# Binding an oily, acidic surface with a minibinder

How do you hold on to a surface that is both oily and acidic? On our target, a bacterial DUF5606 domain-containing protein, the site mixes isoleucine, alanine and phenylalanine with aspartates and glutamates. Covering the nonpolar groups is favorable, but stripping water from the carboxylates beside them comes at a price.

Every structure and binding effect here is predicted by computation, and none is an experimental finding.

Here is the target: MTLDKIVAIAGRPGLFEMVAQSRSGIIARSLVDGKRISSPINNQISVMTEIQIFCIGSEMPLTEVFDKMIAYEKGAVARISPKANKIDLEAYFFEVIDNYDDERVYPSDIKKIIQWYNILVSSKVIGLSEKKNKKATAETSTKENDSEQ

And here is our starting minibinder, 92 residues long: PSPEEIERRFKENVKEALEFLEKVGTKRAKRNGEKIRDLAKKLSEGESAAFNLFKHVLNRIKEKDGLSEELFEKVLKSGKDYYEMKVEEKRQ

Folding the sequences together gives this model.
Amino acid sequence: MTLDKIVAIAGRPGLFEMVAQSRSGIIARSLVDGKRISSPINNQISVMTEIQIFCIGSEMPLTEVFDKMIAYEKGAVARISPKANKIDLEAYFFEVIDNYDDERVYPSDIKKIIQWYNILVSSKVIGLSEKKNKKATAETSTKENDSEQ
Amino acid sequence: PSPEEIERRFKENVKEALEFLEKVGTKRAKRNGEKIRDLAKKLSEGESAAFNLFKHVLNRIKEKDGLSEELFEKVLKSGKDYYEMKVEEKRQ
């Protein structure tokens, strides 16, 4: 799972895949609607692989948080709405990360993480990782020939 | 014990814990008190995630705010009994 080109851009909803960098900014493609945009260099850009989530006595990479959410949701979008009330968001996140630091990770952070998770799942950027098995099975069963019907 | 007695014991134990936290008076104790109050209300809805977070916050109050082991056990036991009663009421 590689999220090193997936970014959040301040002032813009959703997540983007970086396509190119230039001296004046970045060119990115929305994971939500596929549109390409140009973002000035002065906008804050958050790369998914560089984000850490506070835990008791440690920090957890956001990519690991997403892996735990994938396991919890069995590859589906989150069972909780990002618009749920604060206590429900905290209780959900505690079920996923039982040592997260609820004194430093706010409900608004949890909302954002759920929104990003849902985008990444819906865009198929993350999910249950069976590609190697699936690929090998497909090659073996190249009888393929669904050609007939 | 009766449903009314279970609820009464839980609410009394939570009140005692909240009074303790008010005496401690730190920012952490006040925040934990607000969170425990809110979670205690959510337990009446029979939601397991609320109970799990309630246990976590209560343990933090013992560990960081100095709640006695005796009061911790009273709040935890009565909270479990109350939560289980509400889960059963919801099933019916």
């Amino acid at each position: 799972m590689t999220l090193d080109k997936i970014v959040a851009i301040a002032g813009r909803p959703g997540l983007f895949e970086m396509v190119a960098q230039s001296r004046s900014g970045i060119i990115a493609r929305s994971l939500v609607d596929g549109k390409r945009i140009s973002s000035p260099i002065n906008n804050q850009i958050s790369v998914m692989t560089e984000i850490q989530i506070f835990c008791i006595g440690s920090e957890m990479p956001l990519t690991e948080v997403f892996d735990k959410m994938i396991a919890y949701e069995k590859g589906a979008v989150a069972r909780i709405s990002p618009k749920a009330n604060k206590i429900d968001l905290e209780a959900y996140f505690f079920e996923v990360i039982d040592n997260y630091d609820d004194e430093r990770v706010y409900p608004s952070d949890i909302k954002k993480i759920i929104q990003w998770y849902n985008i990444l799942v819906s865009s198929k950027v993350i999910g249950l990782s069976e590609k190697k098995n699936k690929k090998a099975t497909a090659e073996t069963s190249t009888k393929e020939n669904d050609s007939e019907q | 014990p009766s449903p009314e007695e279970i609820e009464r014991r839980f609410k009394e134990n939570v009140k005692e814990a909240l009074e303790f936290l008010e005496k401690v008076g730190t920012k952490r104790a006040k925040r934990n008190g607000e969170k425990i109050r809110d979670l205690a209300k959510k337990l009446s809805e029979g939601e397991s995630a609320a109970f799990n977070l309630f246990k976590h916050v209560l343990n933090r109050i013992k560990e960081k705010d100095g709640l006695s082991e005796e009061l911790f056990e009273k709040v935890l036991k009565s909270g479990k009994d109350y939560y289980e009663m509400k889960v059963e009421e919801k099933r019916q």

The binder meets the site with its second and third helices. Every replacement is in the binder, and we compare each mutant with the current lead, the best design so far.

## 1. A49W

Modelled with the target, A49W appears to be a far weaker binder. A49, on helix 3, rests against target A91, whereas the tryptophan mutant finds no reliable pose. An indole is probably too bulky for that close approach, and we keep alanine.

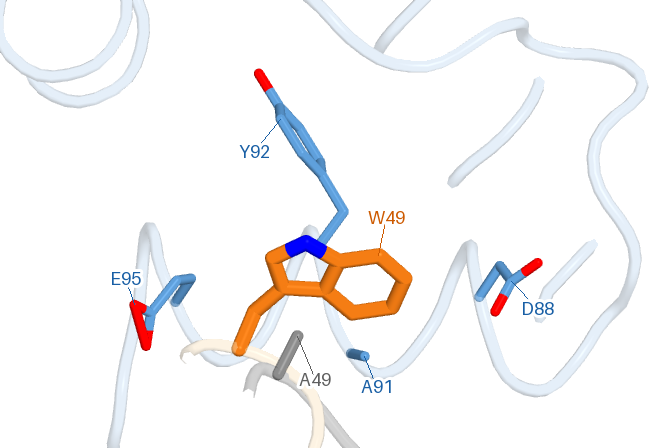
A49W near target D88, A91, Y92 and E95, with the old side chain gray, the new one orange and target residues blue. These views use one predicted model apiece and draw its polar contacts as dashes; only those that persist from model to model count as bonds in the text.

## 2. K35H

With K35H, binding is expected to fall far below the current lead's. K35, on helix 2, forms salt bridges with target E90 and D102; the mutant cannot be placed with confidence. Histidine is shorter and mostly neutral, so it likely lacks the reach and charge for those carboxylates. Lysine stays.

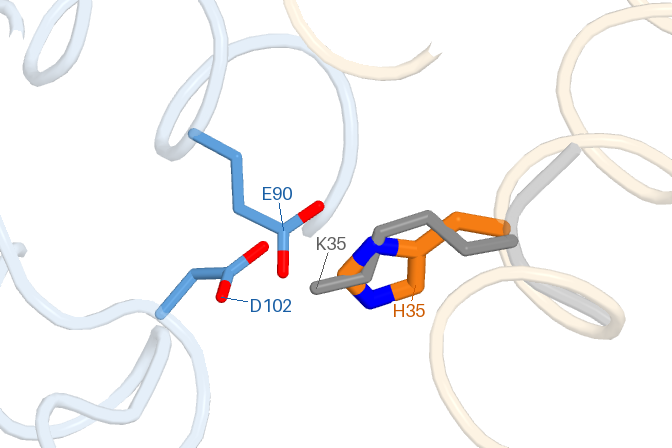
K35H beside target E90 and D102.

## 3. N52W/L53M

N52W/L53M sharply lowers the predicted affinity. On helix 3, N52 touches target F94 and hydrogen-bonds to E95, while L53 lies across target E90, A91 and F94. No dependable complex emerges for the mutant. Crowding or a lost hydrogen bond could be responsible, but we cannot separate the replacements, and we take neither.

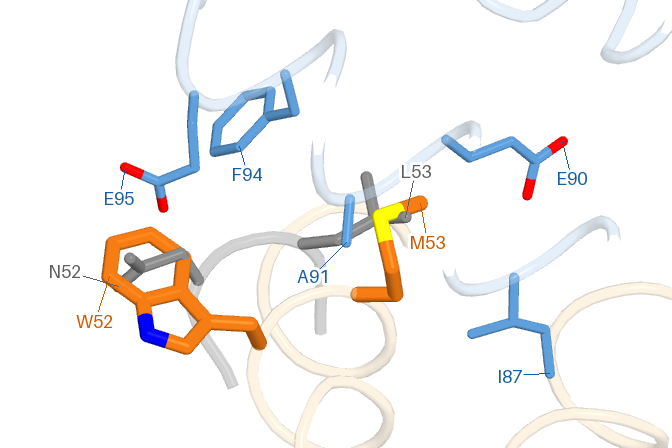
N52W/L53M with target I87, E90, A91, F94 and E95.

## 4. H56Y

H56Y renders the binder much less potent in the prediction. H56, on helix 3, leans on target F94, and with tyrosine there the binding geometry becomes uncertain. Both side chains are aromatic, but the longer phenol may not fit the same space. We retain histidine.

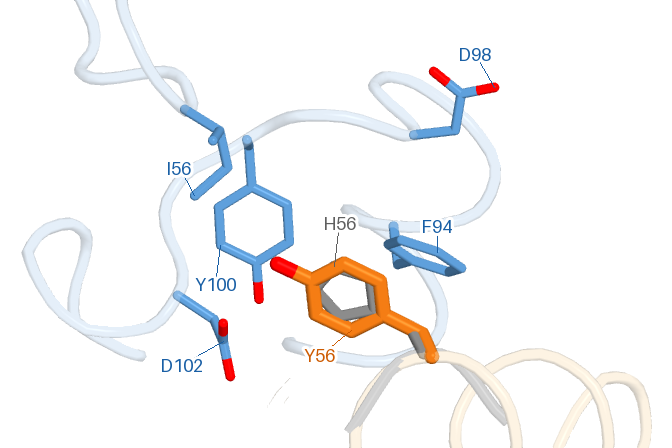
H56Y laid onto the earlier design's pose, with target F94, D98, Y100 and D102.

## 5. K42N

With K42N in place, the binder is predicted to bind worse. From helix 2, K42 lies against target I87 and pairs with D88; the mutant's placement is unresolved. Lysine offers a hydrocarbon stem and a charged tip, and a short, neutral amide presumably substitutes for neither. The current lead stands.

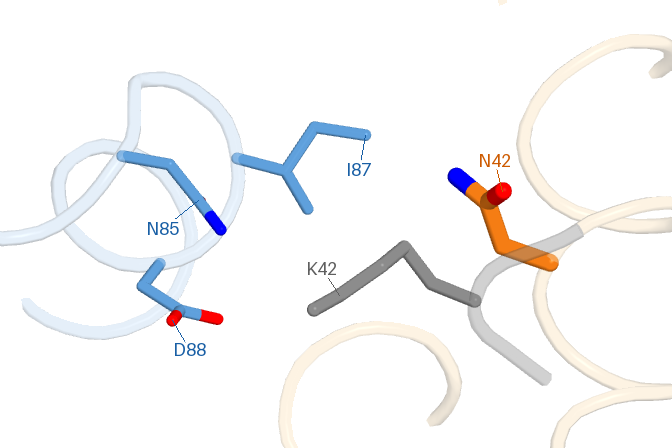
K42N near target N85, I87 and D88.

## 6. N52W/H56F

Given N52W/H56F, the binder's modelled hold loosens greatly. Both original residues touch target F94, and N52 also hydrogen-bonds to target E95. Surrounding a phenylalanine with aromatic rings sounds attractive, yet no trustworthy arrangement results. The rings may crowd each other, though we cannot blame either alone. Both are dropped.

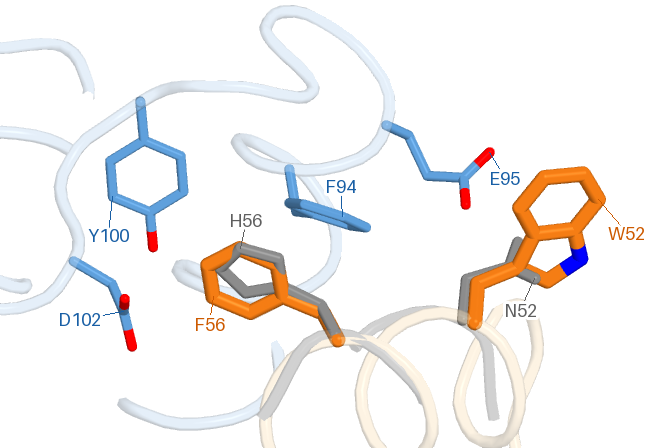
N52W/H56F laid onto the earlier design's pose, with target F94, E95, Y100 and D102.

## 7. V57H

In the model, V57H looks like a much weaker binder. V57, on helix 3, only grazes target D102, and the mutant has no well-defined bound position. So faint a contact does not explain the loss; perhaps histidine disturbs the binder's own packing. Valine remains.

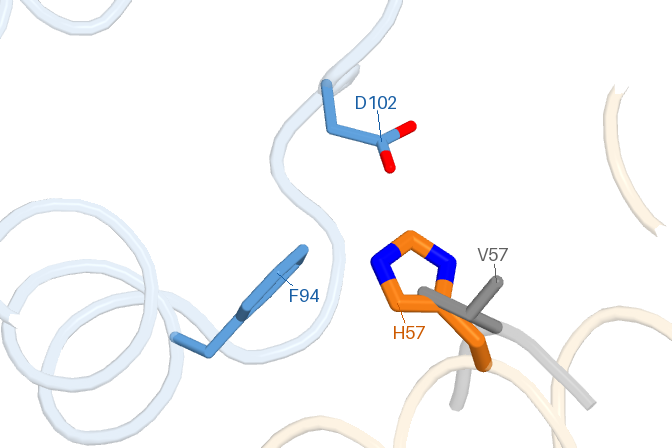
V57H with target F94 and D102.

## 8. L39A

Once we make L39A, binding is expected to drop steeply. L39, on helix 2, nestles against target I87, while the alanine mutant fails to settle convincingly on the site. A methyl group is probably too short to cover that isoleucine. We keep leucine.

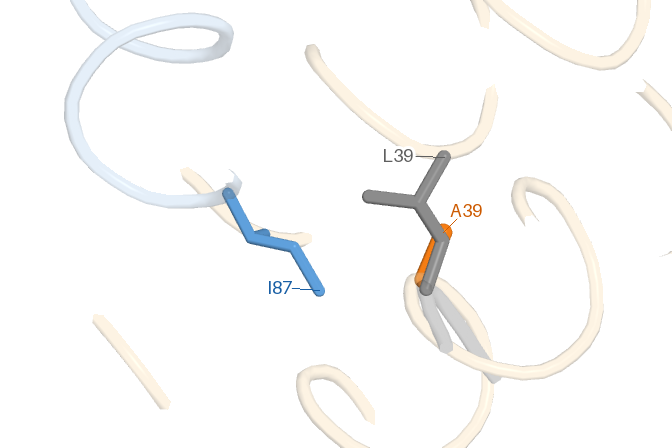
L39A opposite target I87.

## 9. A50H

A50H greatly increases the predicted affinity. A50, on helix 3, hardly reaches target A91, but histidine extends to a hydrogen bond with target D88. Giving that carboxylate a polar partner plausibly explains the gain, even though binder E45 now sits near the same negative charge. This mutant becomes the current lead.

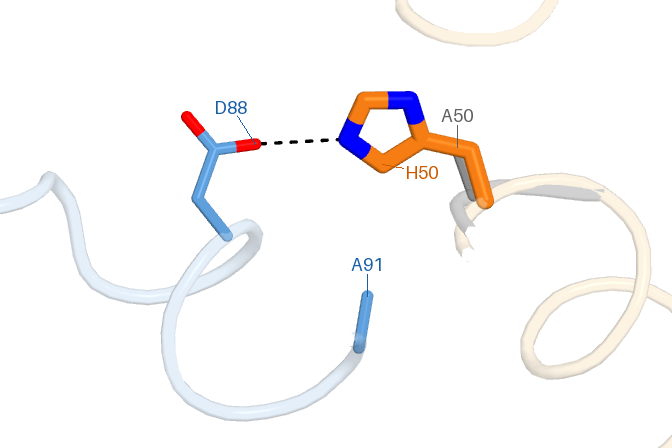
A50H beside target D88 and A91.

## 10. V57I/R60K

V57I/R60K makes the binder more potent in the prediction. On helix 3, I57 skims target D102 as valine does, and K60 keeps arginine's salt bridges to target D102 and E103 while giving up its packing against E103. Elsewhere, binder D38 now meets target I87, and binder E45 is no longer close to target D88. Better packing and less repulsion may account for the gain, but neither replacement can claim it alone. Both join A50H in the current lead.

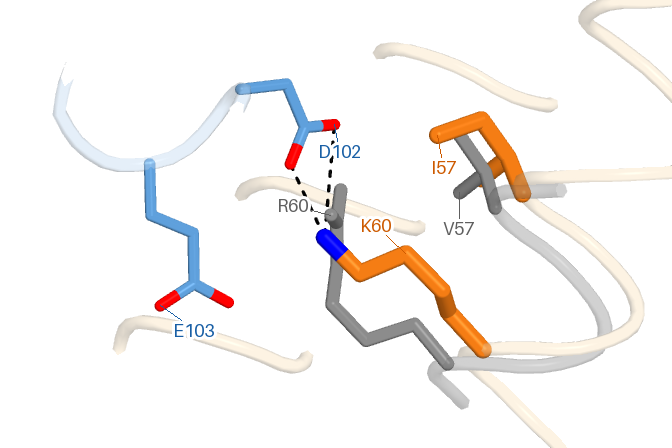
V57I/R60K near target D102 and E103.

## 11. K35W/N52I

Carrying K35W/N52I, the binder is predicted to bind far worse. In the current lead, K35 touches target I87 and bridges E90 and D102, and N52 hydrogen-bonds to target E95. The mutant yields no credible pose, possibly because the hydrophobic pair leaves those acids without suitable partners. Neither goes forward.

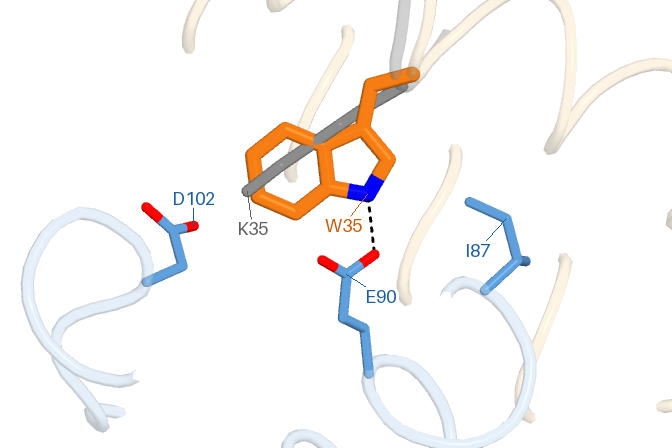
K35W with target I87, E90 and D102.

## 12. K35R

With K35R, binding is expected to stay about level. Arginine preserves the contact with target I87 and the salt bridges to E90 and D102, and also presses against D102. Binder R31 trades its bridge to target E103 for one to E90, plus a hydrogen bond to the D102 backbone. Either long cation seems to serve at 35, and the added contacts bring no clear benefit, so lysine stays.

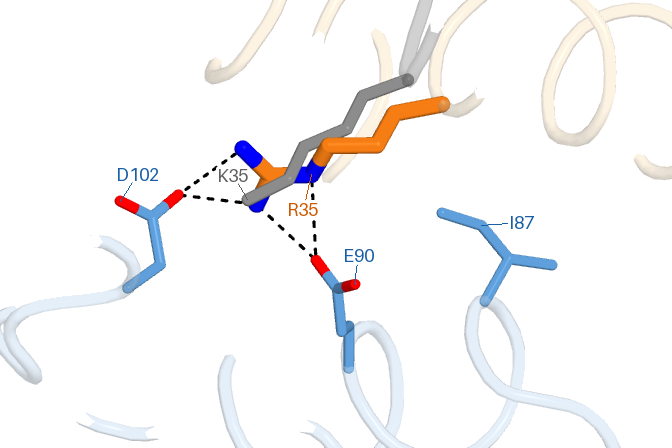
K35R among target I87, E90 and D102.

## 13. D38F

Modelled in the complex, D38F appears to bind far more weakly. D38, on helix 2, touches target I87; phenylalanine spreads over target N85, I87 and D88, while binder K42 loses its contact with I87. The ring may displace useful packing and screen a carboxylate from water. We keep aspartate.

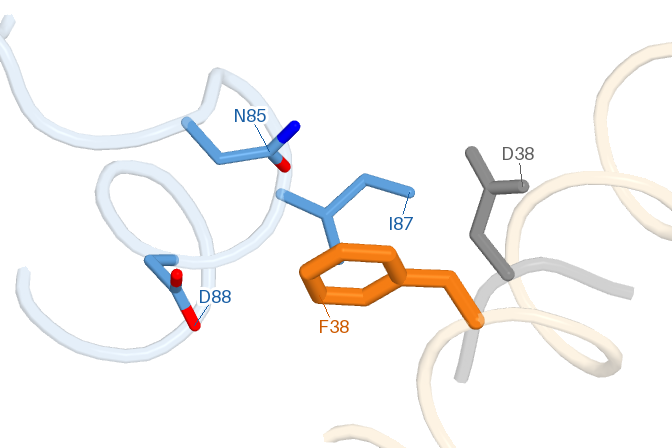
D38F against target N85, I87 and D88.

## 14. A49H

For A49H, we expect about the same binding as the current lead. Histidine rests on target A91 and E95, just as alanine does. This position apparently has some room, although perhaps too little for tryptophan, which we saw only in the starting design. Alanine stays.

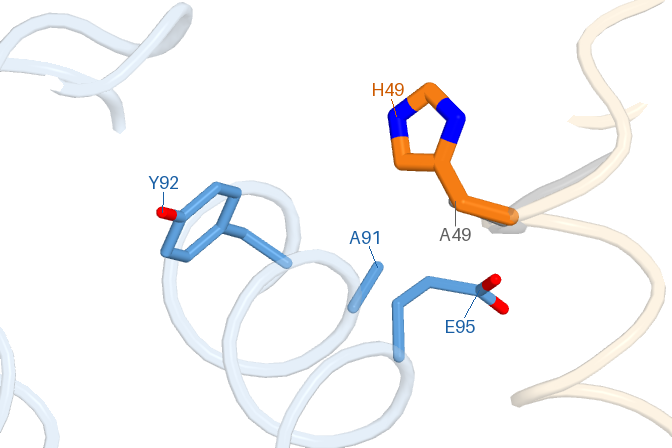
A49H near target A91, Y92 and E95.

## 15. K42N/H56L

K42N/H56L cuts the computed affinity severely. N42 only brushes target I87 and D88, losing lysine's packing and salt bridge, while L56 still contacts target F94. K42N alone is unfavorable in the starting design, so it likely contributes, but leucine's share is unknown. We adopt neither.

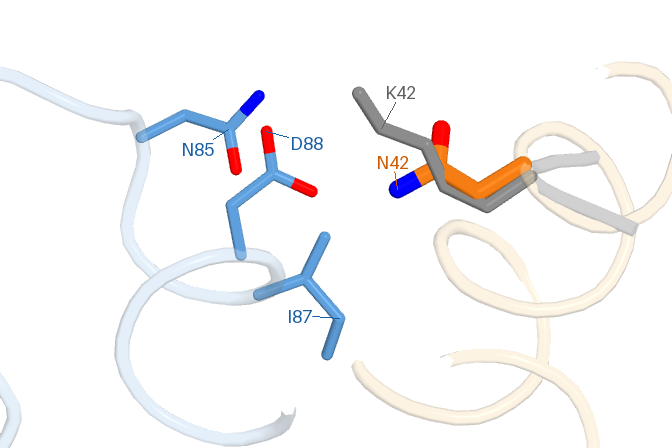
K42N alongside target N85, I87 and D88.

## 16. R28D

R28D leaves the binder's predicted potency essentially unchanged. On helix 2, a salt bridge to target E103 gives way to neighboring negative charges. Binder K64, however, picks up a bridge to that glutamate, which may compensate. The current lead keeps arginine.

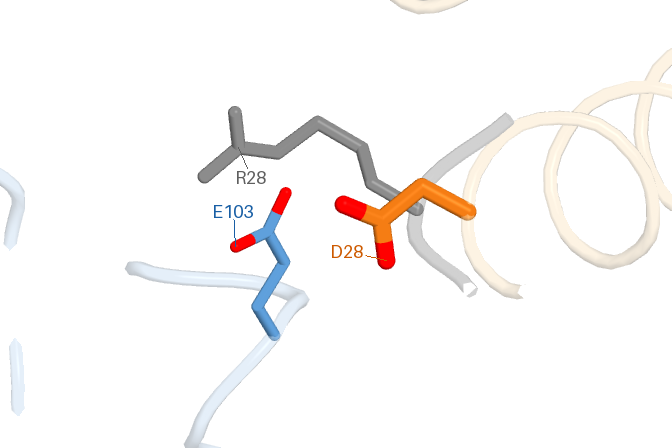
R28D beside target E103.

## 17. N52I

With N52I in place, the binder is expected to bind worse. Asparagine's hydrogen bond to target E95 is exchanged for packing against target F94, apparently a poor trade, so asparagine remains. The loss is smaller than with K35W/N52I, suggesting that K35W does harm of its own.

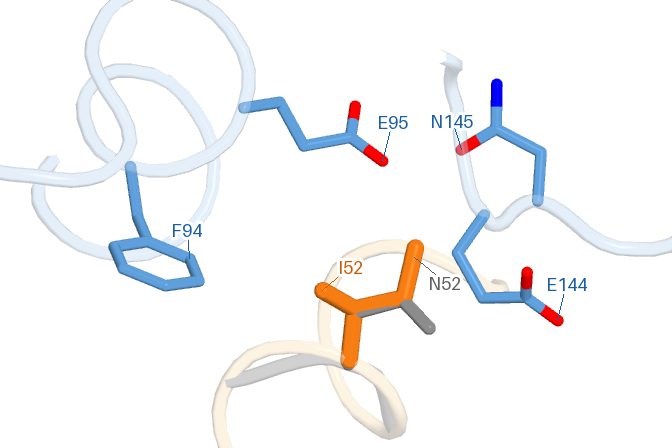
N52I, with the old binder laid onto the new pose, near target F94, E95, E144 and N145.

## What this target wants

The best design overall carries A50H/V57I/R60K. It has a confidently modelled interface and is predicted to bind far better than the start.

Its sequence is: PSPEEIERRFKENVKEALEFLEKVGTKRAKRNGEKIRDLAKKLSEGESAHFNLFKHILNKIKEKDGLSEELFEKVLKSGKDYYEMKVEEKRQ

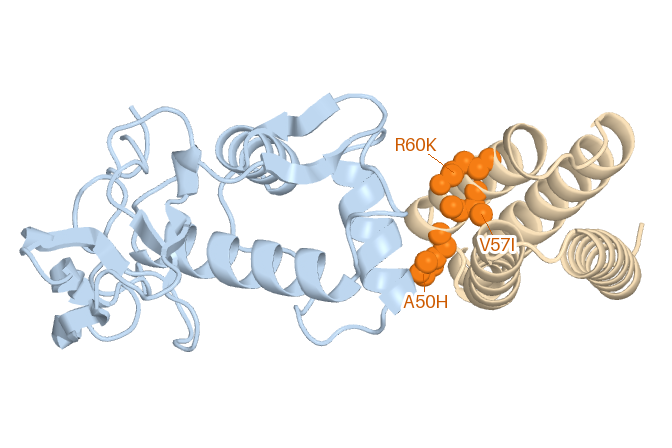
The whole final complex, with the target pale blue, the binder pale orange and the A50H/V57I/R60K side chains as orange spheres.

For the target's acids, the predictions favor long cations and well-placed hydrogen bonds. That means lysine or arginine at binder position 35 for target E90 and D102, lysine at 42 and histidine at 50 for target D88, and asparagine at 52 for target E95. Lysine at 60, favored together with isoleucine at 57, serves target D102 and E103. The charge at binder position 28 seems to matter less.

For the oily patch, they favor moderate size: binder L39 on target I87, binder L53 and H56 around target F94, and alanine or histidine at 49 against target A91.

They disfavor shortening binder residues 39 or 42, removing the charge at 35, and making 52 nonpolar. They also argue against phenylalanine at 38, tryptophan at 49, tyrosine at 56 and histidine at 57. In these models, the better binder covers the oily patch without crowding it and gives the surrounding carboxylates polar partners.